Q: The target is an HD domain protein from unclassified Caudoviricetes.

Target sequence: MVDKIKEERYSGCNLKRGRGIMLNKEEVYKLIDQVYHSVVLVRKSHEGQLYGNKPYIYHLNQVRDSVINLEFPDTSMCPYGSEDIFYKLEMVALMHDLLEDTEVTSEKLLELGYPEDVVAAIVLVTKVEGLSYTDYLRNIVKDDLAFKVKVADTYCNLTESLKDGNIKRIRKYSMQIEKLYKLRKDAV

Starting minibinder sequence: MIVSGEKFRIEFDEEKKKLNIYALKGIEQDPKQYFEFLRKFAKLVAENIPEEVTLIFIPDDNIRFN

This is the structural model for those sequences.
């Protein structure tokens, strides 16, 4: 069953190219395993944490789904094929609040074998004391994984703010989206 | 001011500081249209709704755009 799931994901279509690296079957199967393990890790680490009235996993899944749909807006679920970037986006989206909200450290993530670029993106999206919010976003927009996940996270927060009718948060996240794209354009 | 796409319309009355949002039921199942909506909505809010403006009504309805 697990091998069949991995084969379906690897043999999936490459309808759109990201900017990732094409990998062989063994390398892709490793990334697929790591996506699975990241789901297990975040469910355990965020256990009991809430996002509004919902379990925190709701938010993490929402961000994962959003970042994928930003990359493939006209397609149903794409199993990602052999390009590494989409498996990495999934991992960063799922784990993006681990350092912020839990006792999990970047050193532990590296020890667990997660790719260095995945862990680096998670570090970038974690707020740092003493760093201005603008400089925090400037660092994020220079990294492709971090930028795409931060945009997806902000859209998810905007979506939930719209559902809640929370005008202050609606304005906050609307301004944040515009700032992210402006800073990204300047950093090209 | 009116900003729209295939499955949504956003109307901002600058004089009355009133924001009306119309989206087809199930738009979130069409990621292209949903993210176009969020992008255009965010831009409109960021550029046109300053901090001193507080009256925003976001209707939840099934109105189809004509």
């Amino acid at each position: 069953m697990v091998d069949k799931i991995k084969e379906e994901r690897y043999s999936g279509c490459n309808l759109k190219r990201g900017r990732g690296i094409m990998l062989n079957k063994e390398e892709v199967y490793k990334l697929i395993d790591q996506v699975y393990h990241s789901v297990v890790l975040v469910r355990k680490s965020h256990e009991g944490q809430l996002y509004g009235n919902k379990p925190y996993i709701y938010h993490l899944n929402q961000v994962r789904d959003s970042v994928i749909n930003l990359e493939f807006p006209d397609t149903s679920m794409c199993p990602y094929g052999s390009e590494d970037i989409f498996y990495k986006l999934e991992m960063v989206a799922l784990m993006h609040d681990l350092l912020e909200d839990t006792e999990v450290t970047s050193e532990k993530l590296l020890e667990l074998g997660y790719p260095e670029d995945v862990v680096a993106a998670i570090v970038l999206v974690t707020k740092v004391e003493g760093l201005s919010y603008t400089d925090y976003l400037r660092n994020i927009v220079k990294d492709d994984l971090a930028f795409k996940v931060k945009v997806a996270d902000t859209y998810c927060n905007l979506t939930e703010s719209l559902k809640d009718g929370n005008i202050k948060r609606i304005r906050k996240y609307s301004m944040q989206i515009e700032k992210l794209y402006k800073l990204r354009k300047d950093a090209v | 001011m009116i900003v729209s796409g295939e499955k949504f319309r956003i109307e901002f009355d600058e004089e009355k500081k009133k924001l009306n949002i119309y989206a087809l039921k199930g738009i979130e199942q069409d990621p292209k249209q949903y993210f176009e909506f969020l992008r255009k909505f965010a831009k409109l809010v960021a550029e046109n709704i300053p901090e001193e403006v507080t009256l925003i009504f976001i209707p939840d309805d099934n109105i189809r755009f004509n």

A: Nothing here is measured: all structures and effects on binding are computed predictions.

Q: Does R39→F + A46→E make this a weaker binder?

A: Yes, it is predicted to be weaker. Both positions lie on the binder's helix. F39 still rests on the target's Y181 but lacks the arginine's salt bridge to E178, while E46 puts a negative charge beside that same glutamate. Either could hurt, so the starting design stays.

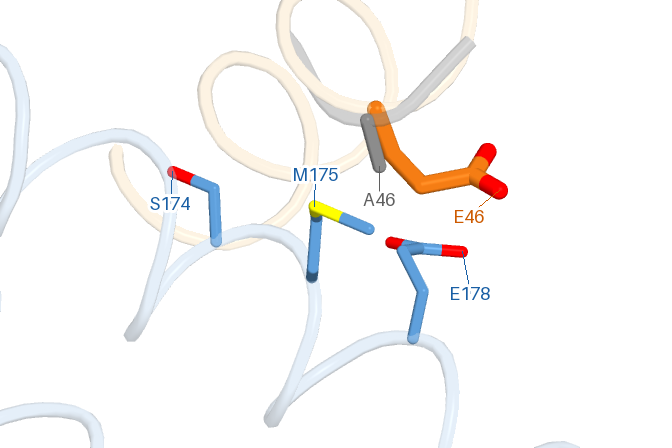
A46→E with the target's S174, M175 and E178; in close-ups the old side chain is gray, the new one orange and target residues blue. In every panel, a dashed line is a polar contact in that particular model; a bond that most other predictions lack is treated as absent in the text.

Q: Does the L24→A + V45→Y variant hold onto the target as well as before?

A: Yes, and even better in the model, so it becomes the best design so far. Loop position 24 makes no lasting contact either way. On the helix, Y45 keeps valine's contacts with the target's R171 and S174 and also reaches I170. That may help, though the step doesn't separate the two replacements.

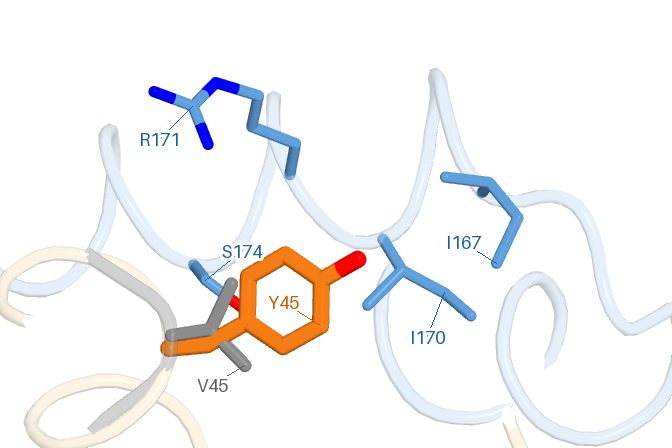
V45→Y with the target's I167, I170, R171 and S174.

Q: Should E28→Y + F57→M be considered a gain-of-binding variant?

A: No, predicted binding is about level, and neither is kept. Loop residue 28 trades a salt bridge with the target's K163 for a glancing touch, and strand residue 57 leaves L162. Neither contact seems essential.

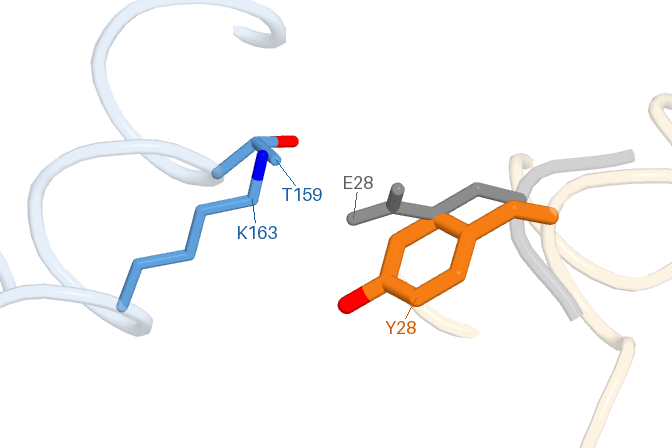
E28→Y with the target's T159 and K163.

Q: Should R39→I + L55→I be avoided?

A: Yes, computed binding drops. R39 only grazes the target's Y155, E178 and Y181 in this comparison, while I39 settles against Y155. Strand residue 55 shifts from I167 to L162. Despite new contacts elsewhere, the binder's F35, A42 and K43 lose Y155, S174 and E178 respectively, suggesting a less well-seated helix.

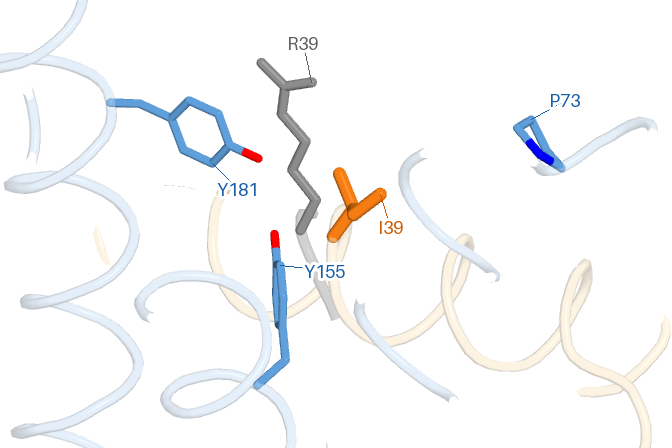
R39→I with the target's P73, Y155 and Y181.

Q: Following E28→R + F41→Y, how does the binder compare with the best design so far?

A: It is predicted to bind far worse, with no reliable placement on the target. R28 puts a positive charge where glutamate paired with the target's K163. Y41 adds a hydroxyl to a helix side chain nestled among the greasy L158, L162 and I170. Repulsion and a buried polar group are both plausible causes.

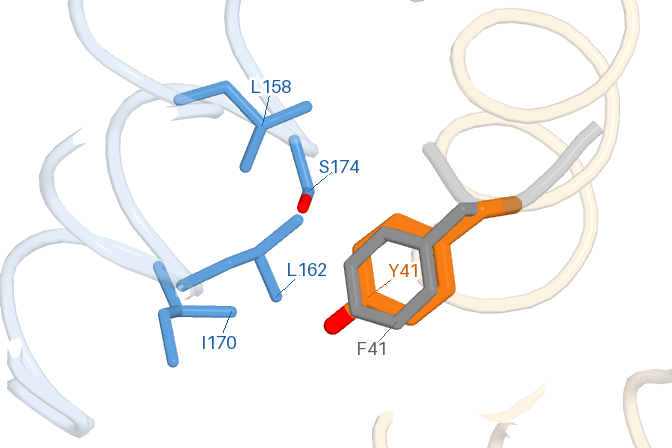
F41→Y with the target's L158, L162, I170 and S174.

Q: Does F35→W + R39→L weaken the binder?

A: Yes, greatly, according to the model, which cannot settle on a bound arrangement. On the helix, F35 fits against the target's S66, N69, L70 and Y155, where tryptophan may be too bulky. Leucine at 39 also rules out pairing with E178.

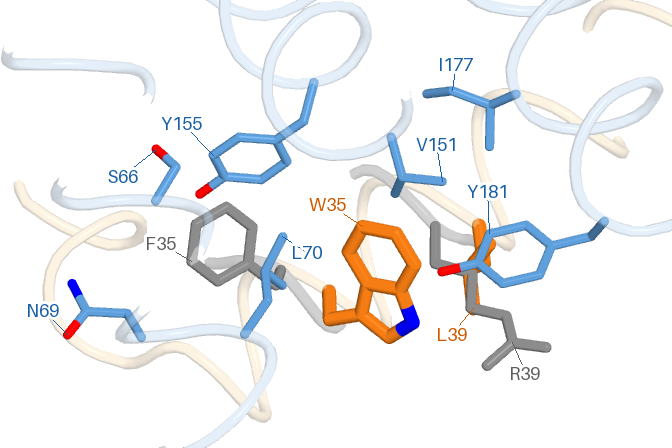
F35→W + R39→L with the target's S66, N69, L70, V151, Y155, I177 and Y181.

Q: Does I49→V + I63→K hold on as well as the best design so far?

A: Yes, it is expected to hold on better, and both loop replacements carry forward. Residue 49 keeps its hydrogen bond to the target's R171, made through the backbone, and residue 63 has no stable contact before or after. The contacts don't explain the gain.

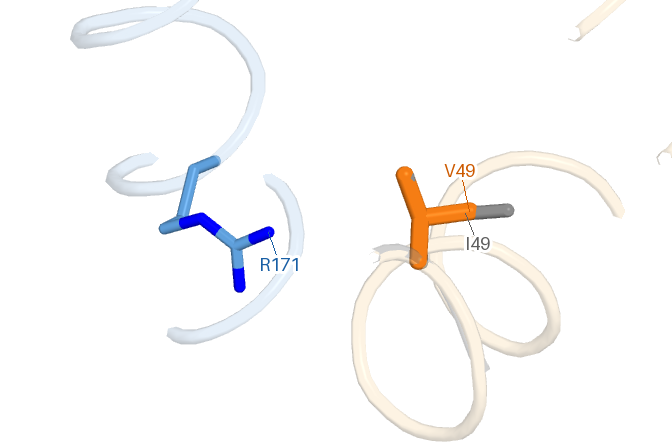
I49→V with the target's R171.

Q: Is Y45→V + A46→K a gain-of-binding variant?

A: No, it loses predicted binding. V45 gives up the target's I170, and the binder's F57 slips off L162. K46 touches M175 and E178 as alanine did, but forms no salt bridge. With glutamate also faring poorly there, position 46 may prefer a small side chain, though neither was tried alone.

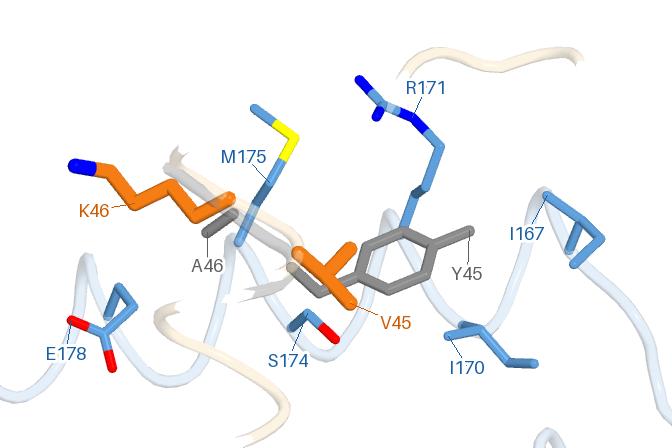
Y45→V + A46→K with the target's I167, I170, R171, S174, M175 and E178.

Q: Should N20→T + P59→K be avoided?

A: No, the pair boosts predicted binding and gives a new best design so far. Both are strand positions without lasting target contact, before or after. Threonine generally suits strands and proline often disturbs them, so the benefit might come through the binder's own fold.

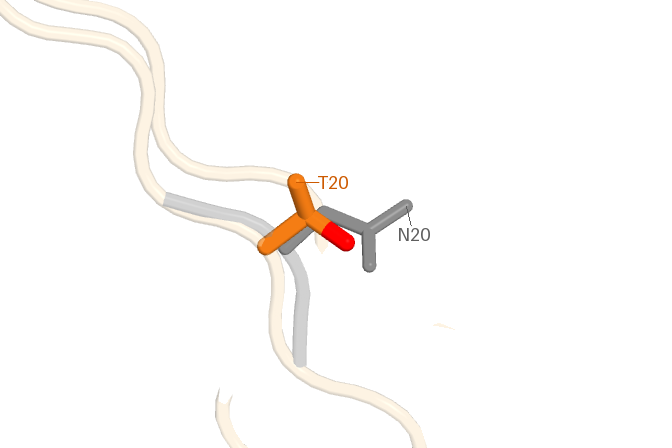
N20→T, with no target residue close enough to draw.

Q: Following F41→L + Y45→V, how does the binder compare?

A: It binds comparably in the model, and neither is adopted. L41 keeps the target's L162 but loses L158 and I170, while V45 here reaches I170 as well as R171 and S174. The binder's P50 gains a backbone hydrogen bond to R171, and its L55 moves from I167 to G165. A smaller hydrophobic residue at 41 seems tolerable in this setting.

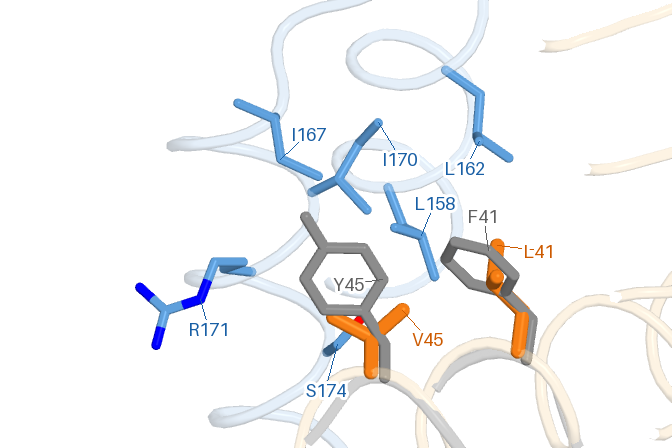
F41→L + Y45→V with the target's L158, L162, I167, I170, R171 and S174.

Q: Does Y34→L + E47→Q make a weaker binder?

A: Yes, a far weaker one by prediction. On the helix, Y34 lies against the target's T159 and hydrogen-bonds to it; leucine cannot make that bond and meets Y155 instead. The binder's P31 and F35 lose N69, and its R39 loses the salt bridge to E178. Q47 removes a like charge near E178, but any relief appears outweighed.

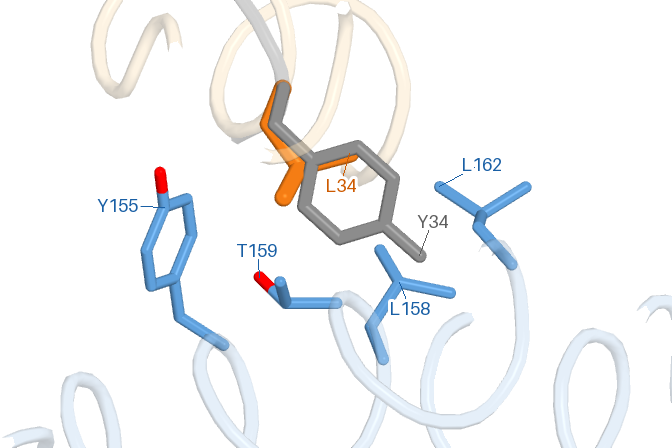
Y34→L, with the binders superimposed, beside the target's Y155, L158, T159 and L162.

Q: Does Y34→I + A42→N hold on as well as before?

A: No, it is modelled to hold on less well, and it sits differently. I34 touches the target's Y155 and T159 without the hydrogen bond. Mid-helix, A42 lay against S174 and I177; N42 leaves I177, meets M175, and hydrogen-bonds to E178 and the backbone of S174. Those bonds may not repay the shift in position.

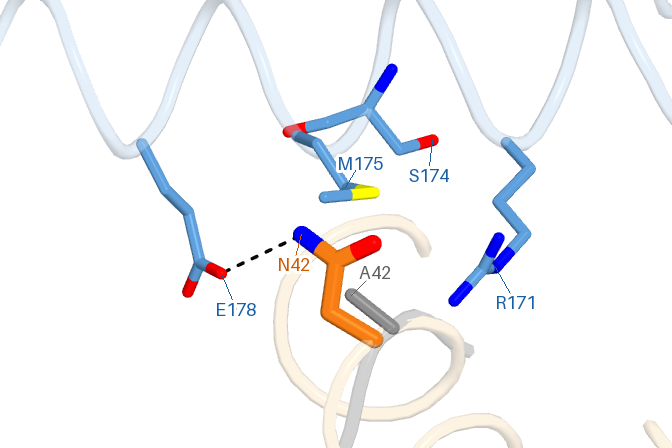
A42→N, with the binders superimposed, beside the target's R171, S174, M175 and E178.

Q: Should F35→V + F41→M count as a gain of binding?

A: No, the predicted loss is large, and no trustworthy complex emerges. Valine is probably too short to span the target's S66, N69, L70 and Y155, and methionine swaps the ring against L158, L162 and I170 for a flexible chain. Leucine was tolerated at 41, so suspicion leans toward 35, without proof.

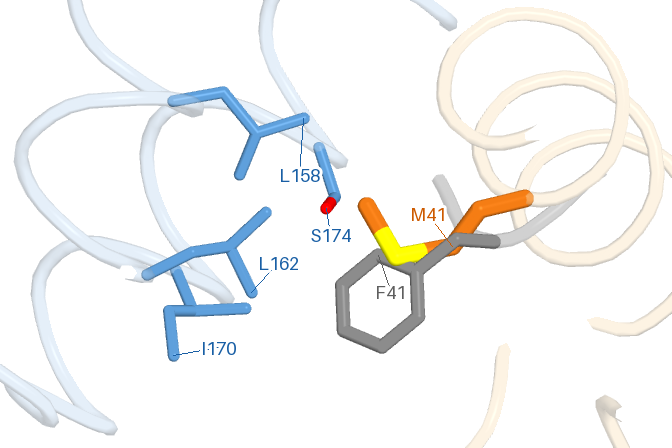
F41→M with the target's L158, L162, I170 and S174.

Q: Should K43→R + E51→F be avoided?

A: Yes, expected binding falls. On the helix, R43 touches the target's E178 just as lysine did. In the loop, E51 lay against the oppositely charged R171, whereas F51 merely brushes I167. The binder's V49 also loses its backbone bond to R171, and A46 loses M175, suggesting that this end of the interface loosens.

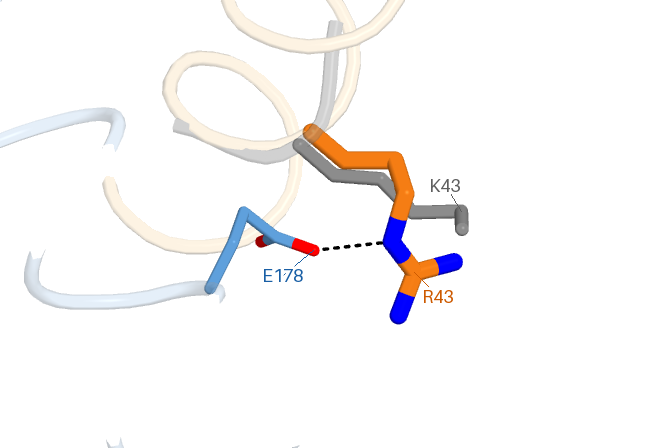
K43→R with the target's E178.

Q: Following Q29→E + Y45→V, how does binding compare with the best design so far?

A: It is predicted to be comparable, so nothing carries forward. Loop residue 29 makes no lasting contact in either form. V45 loses the target's I170 but keeps R171 and S174, and the binder's P50 again gains a backbone bond to R171. Tyrosine at 45 looks dispensable here.

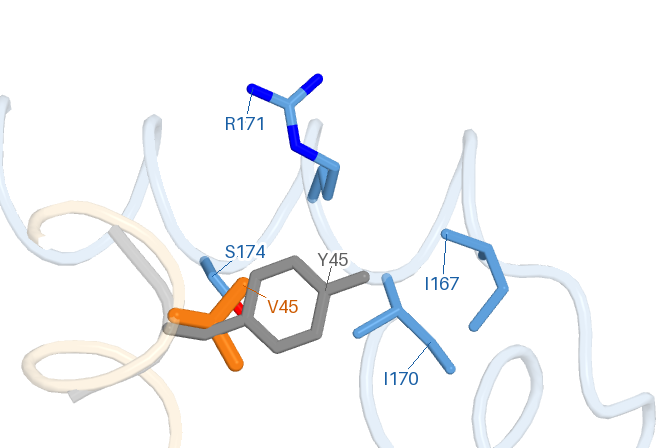
Y45→V with the target's I167, I170, R171 and S174.

Q: Does Y34→F + A42→E make this a weaker binder?

A: Yes, much weaker in the prediction, with no dependable docking. F34 lacks the hydroxyl for bonding to the target's T159. E42 puts a long, charged side chain where alanine fitted against S174 and I177, near the acidic E178. Either could be responsible.

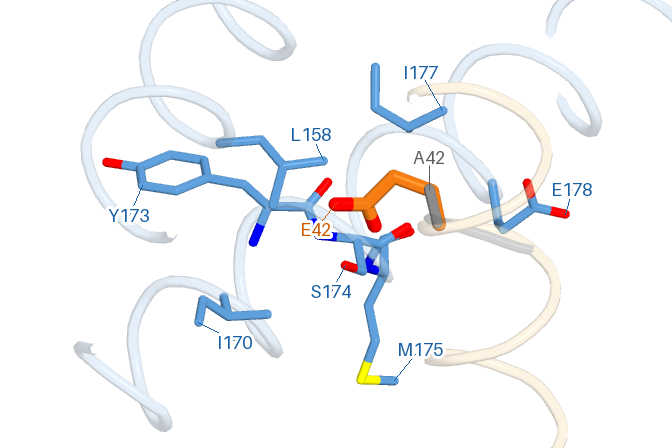
A42→E, superimposed on the earlier design, with the target's L158, I170, Y173, S174, M175, I177 and E178.

Q: Does A42→P + L55→V still hold onto the target as well?

A: No, its computed hold is far poorer, and its position is uncertain. Proline lacks the backbone hydrogen a helix needs and may kink it opposite the target's S174 and I177. The shorter V55 might also fall short of I167, which leucine reached.

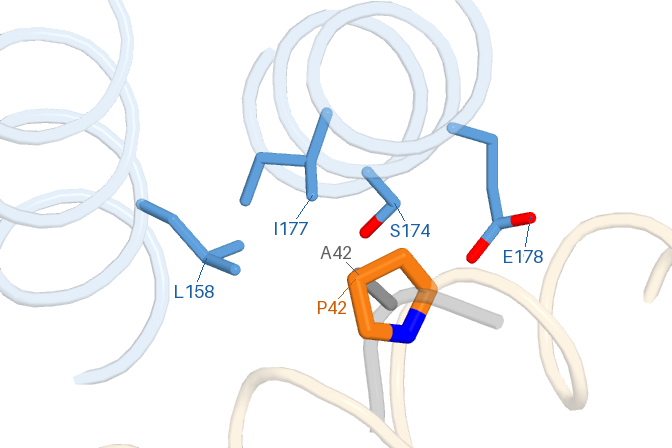
A42→P with the target's L158, S174, I177 and E178.

Q: Is F35→L + F57→D a gain-of-binding variant?

A: No, it loses a great deal of predicted binding. L35 keeps the target's N69 and L70 but misses S66 and Y155. F57 only skimmed L162; D57 makes no lasting contact, and aspartate suits strands poorly. The binder's A46 also loses M175, and V49 its bond to R171, so the disturbance seems to spread.

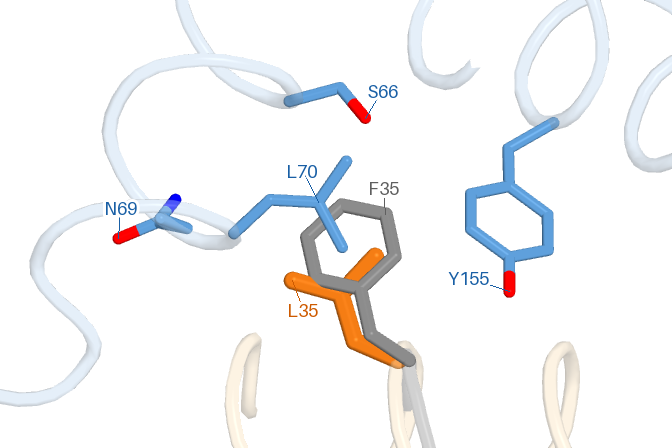
F35→L with the target's S66, N69, L70 and Y155.

Q: Which design is best overall?

A: The one carrying N20→T + L24→A + V45→Y + I49→V + P59→K + I63→K. It has a confidently modelled interface and is predicted to bind far better than the start.

Final sequence: MIVSGEKFRIEFDEEKKKLTIYAAKGIEQDPKQYFEFLRKFAKLYAENVPEEVTLIFIKDDNKRFN

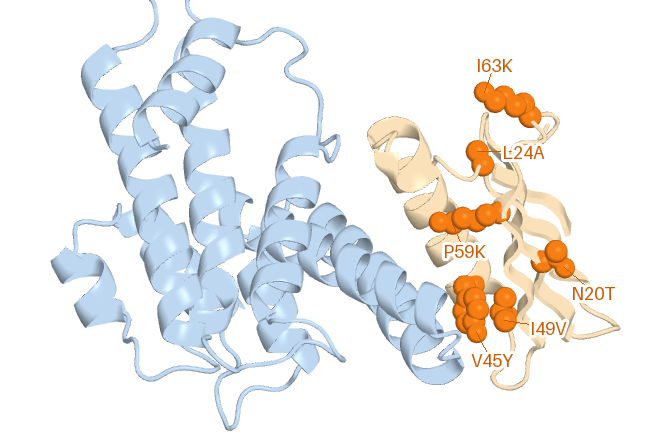
The final complex, with the target pale blue, the binder pale orange and side chains that differ from the start as orange spheres.

Q: What does this target want from a binder?

A: The predictions favor a helix laid against the target's helices, though paired replacements make each position's share an inference. That helix offers Y34 to hydrogen-bond with the target's T159, and F35 to cover S66, N69, L70 and Y155. The binder's L38, never varied, meets Y155 and L158, and a hydrophobic residue at 41, phenylalanine or leucine, meets L162. Small alanines at 42 and 46 suit the close approach to the target's S174, I177, M175 and E178, while R39 can pair with E178. Position 45 accepts tyrosine or valine, and the following loop holds the target's R171 through the backbone of 49 and through E51.

The predictions argue against resizing F35, losing the hydroxyl of Y34 or the charge of R39, adding a polar group at 41, crowding 42 or 46, putting proline mid-helix, and adding acid near the target's E178. They also favor attention to positions away from the interface, since every predicted gain includes a replacement there.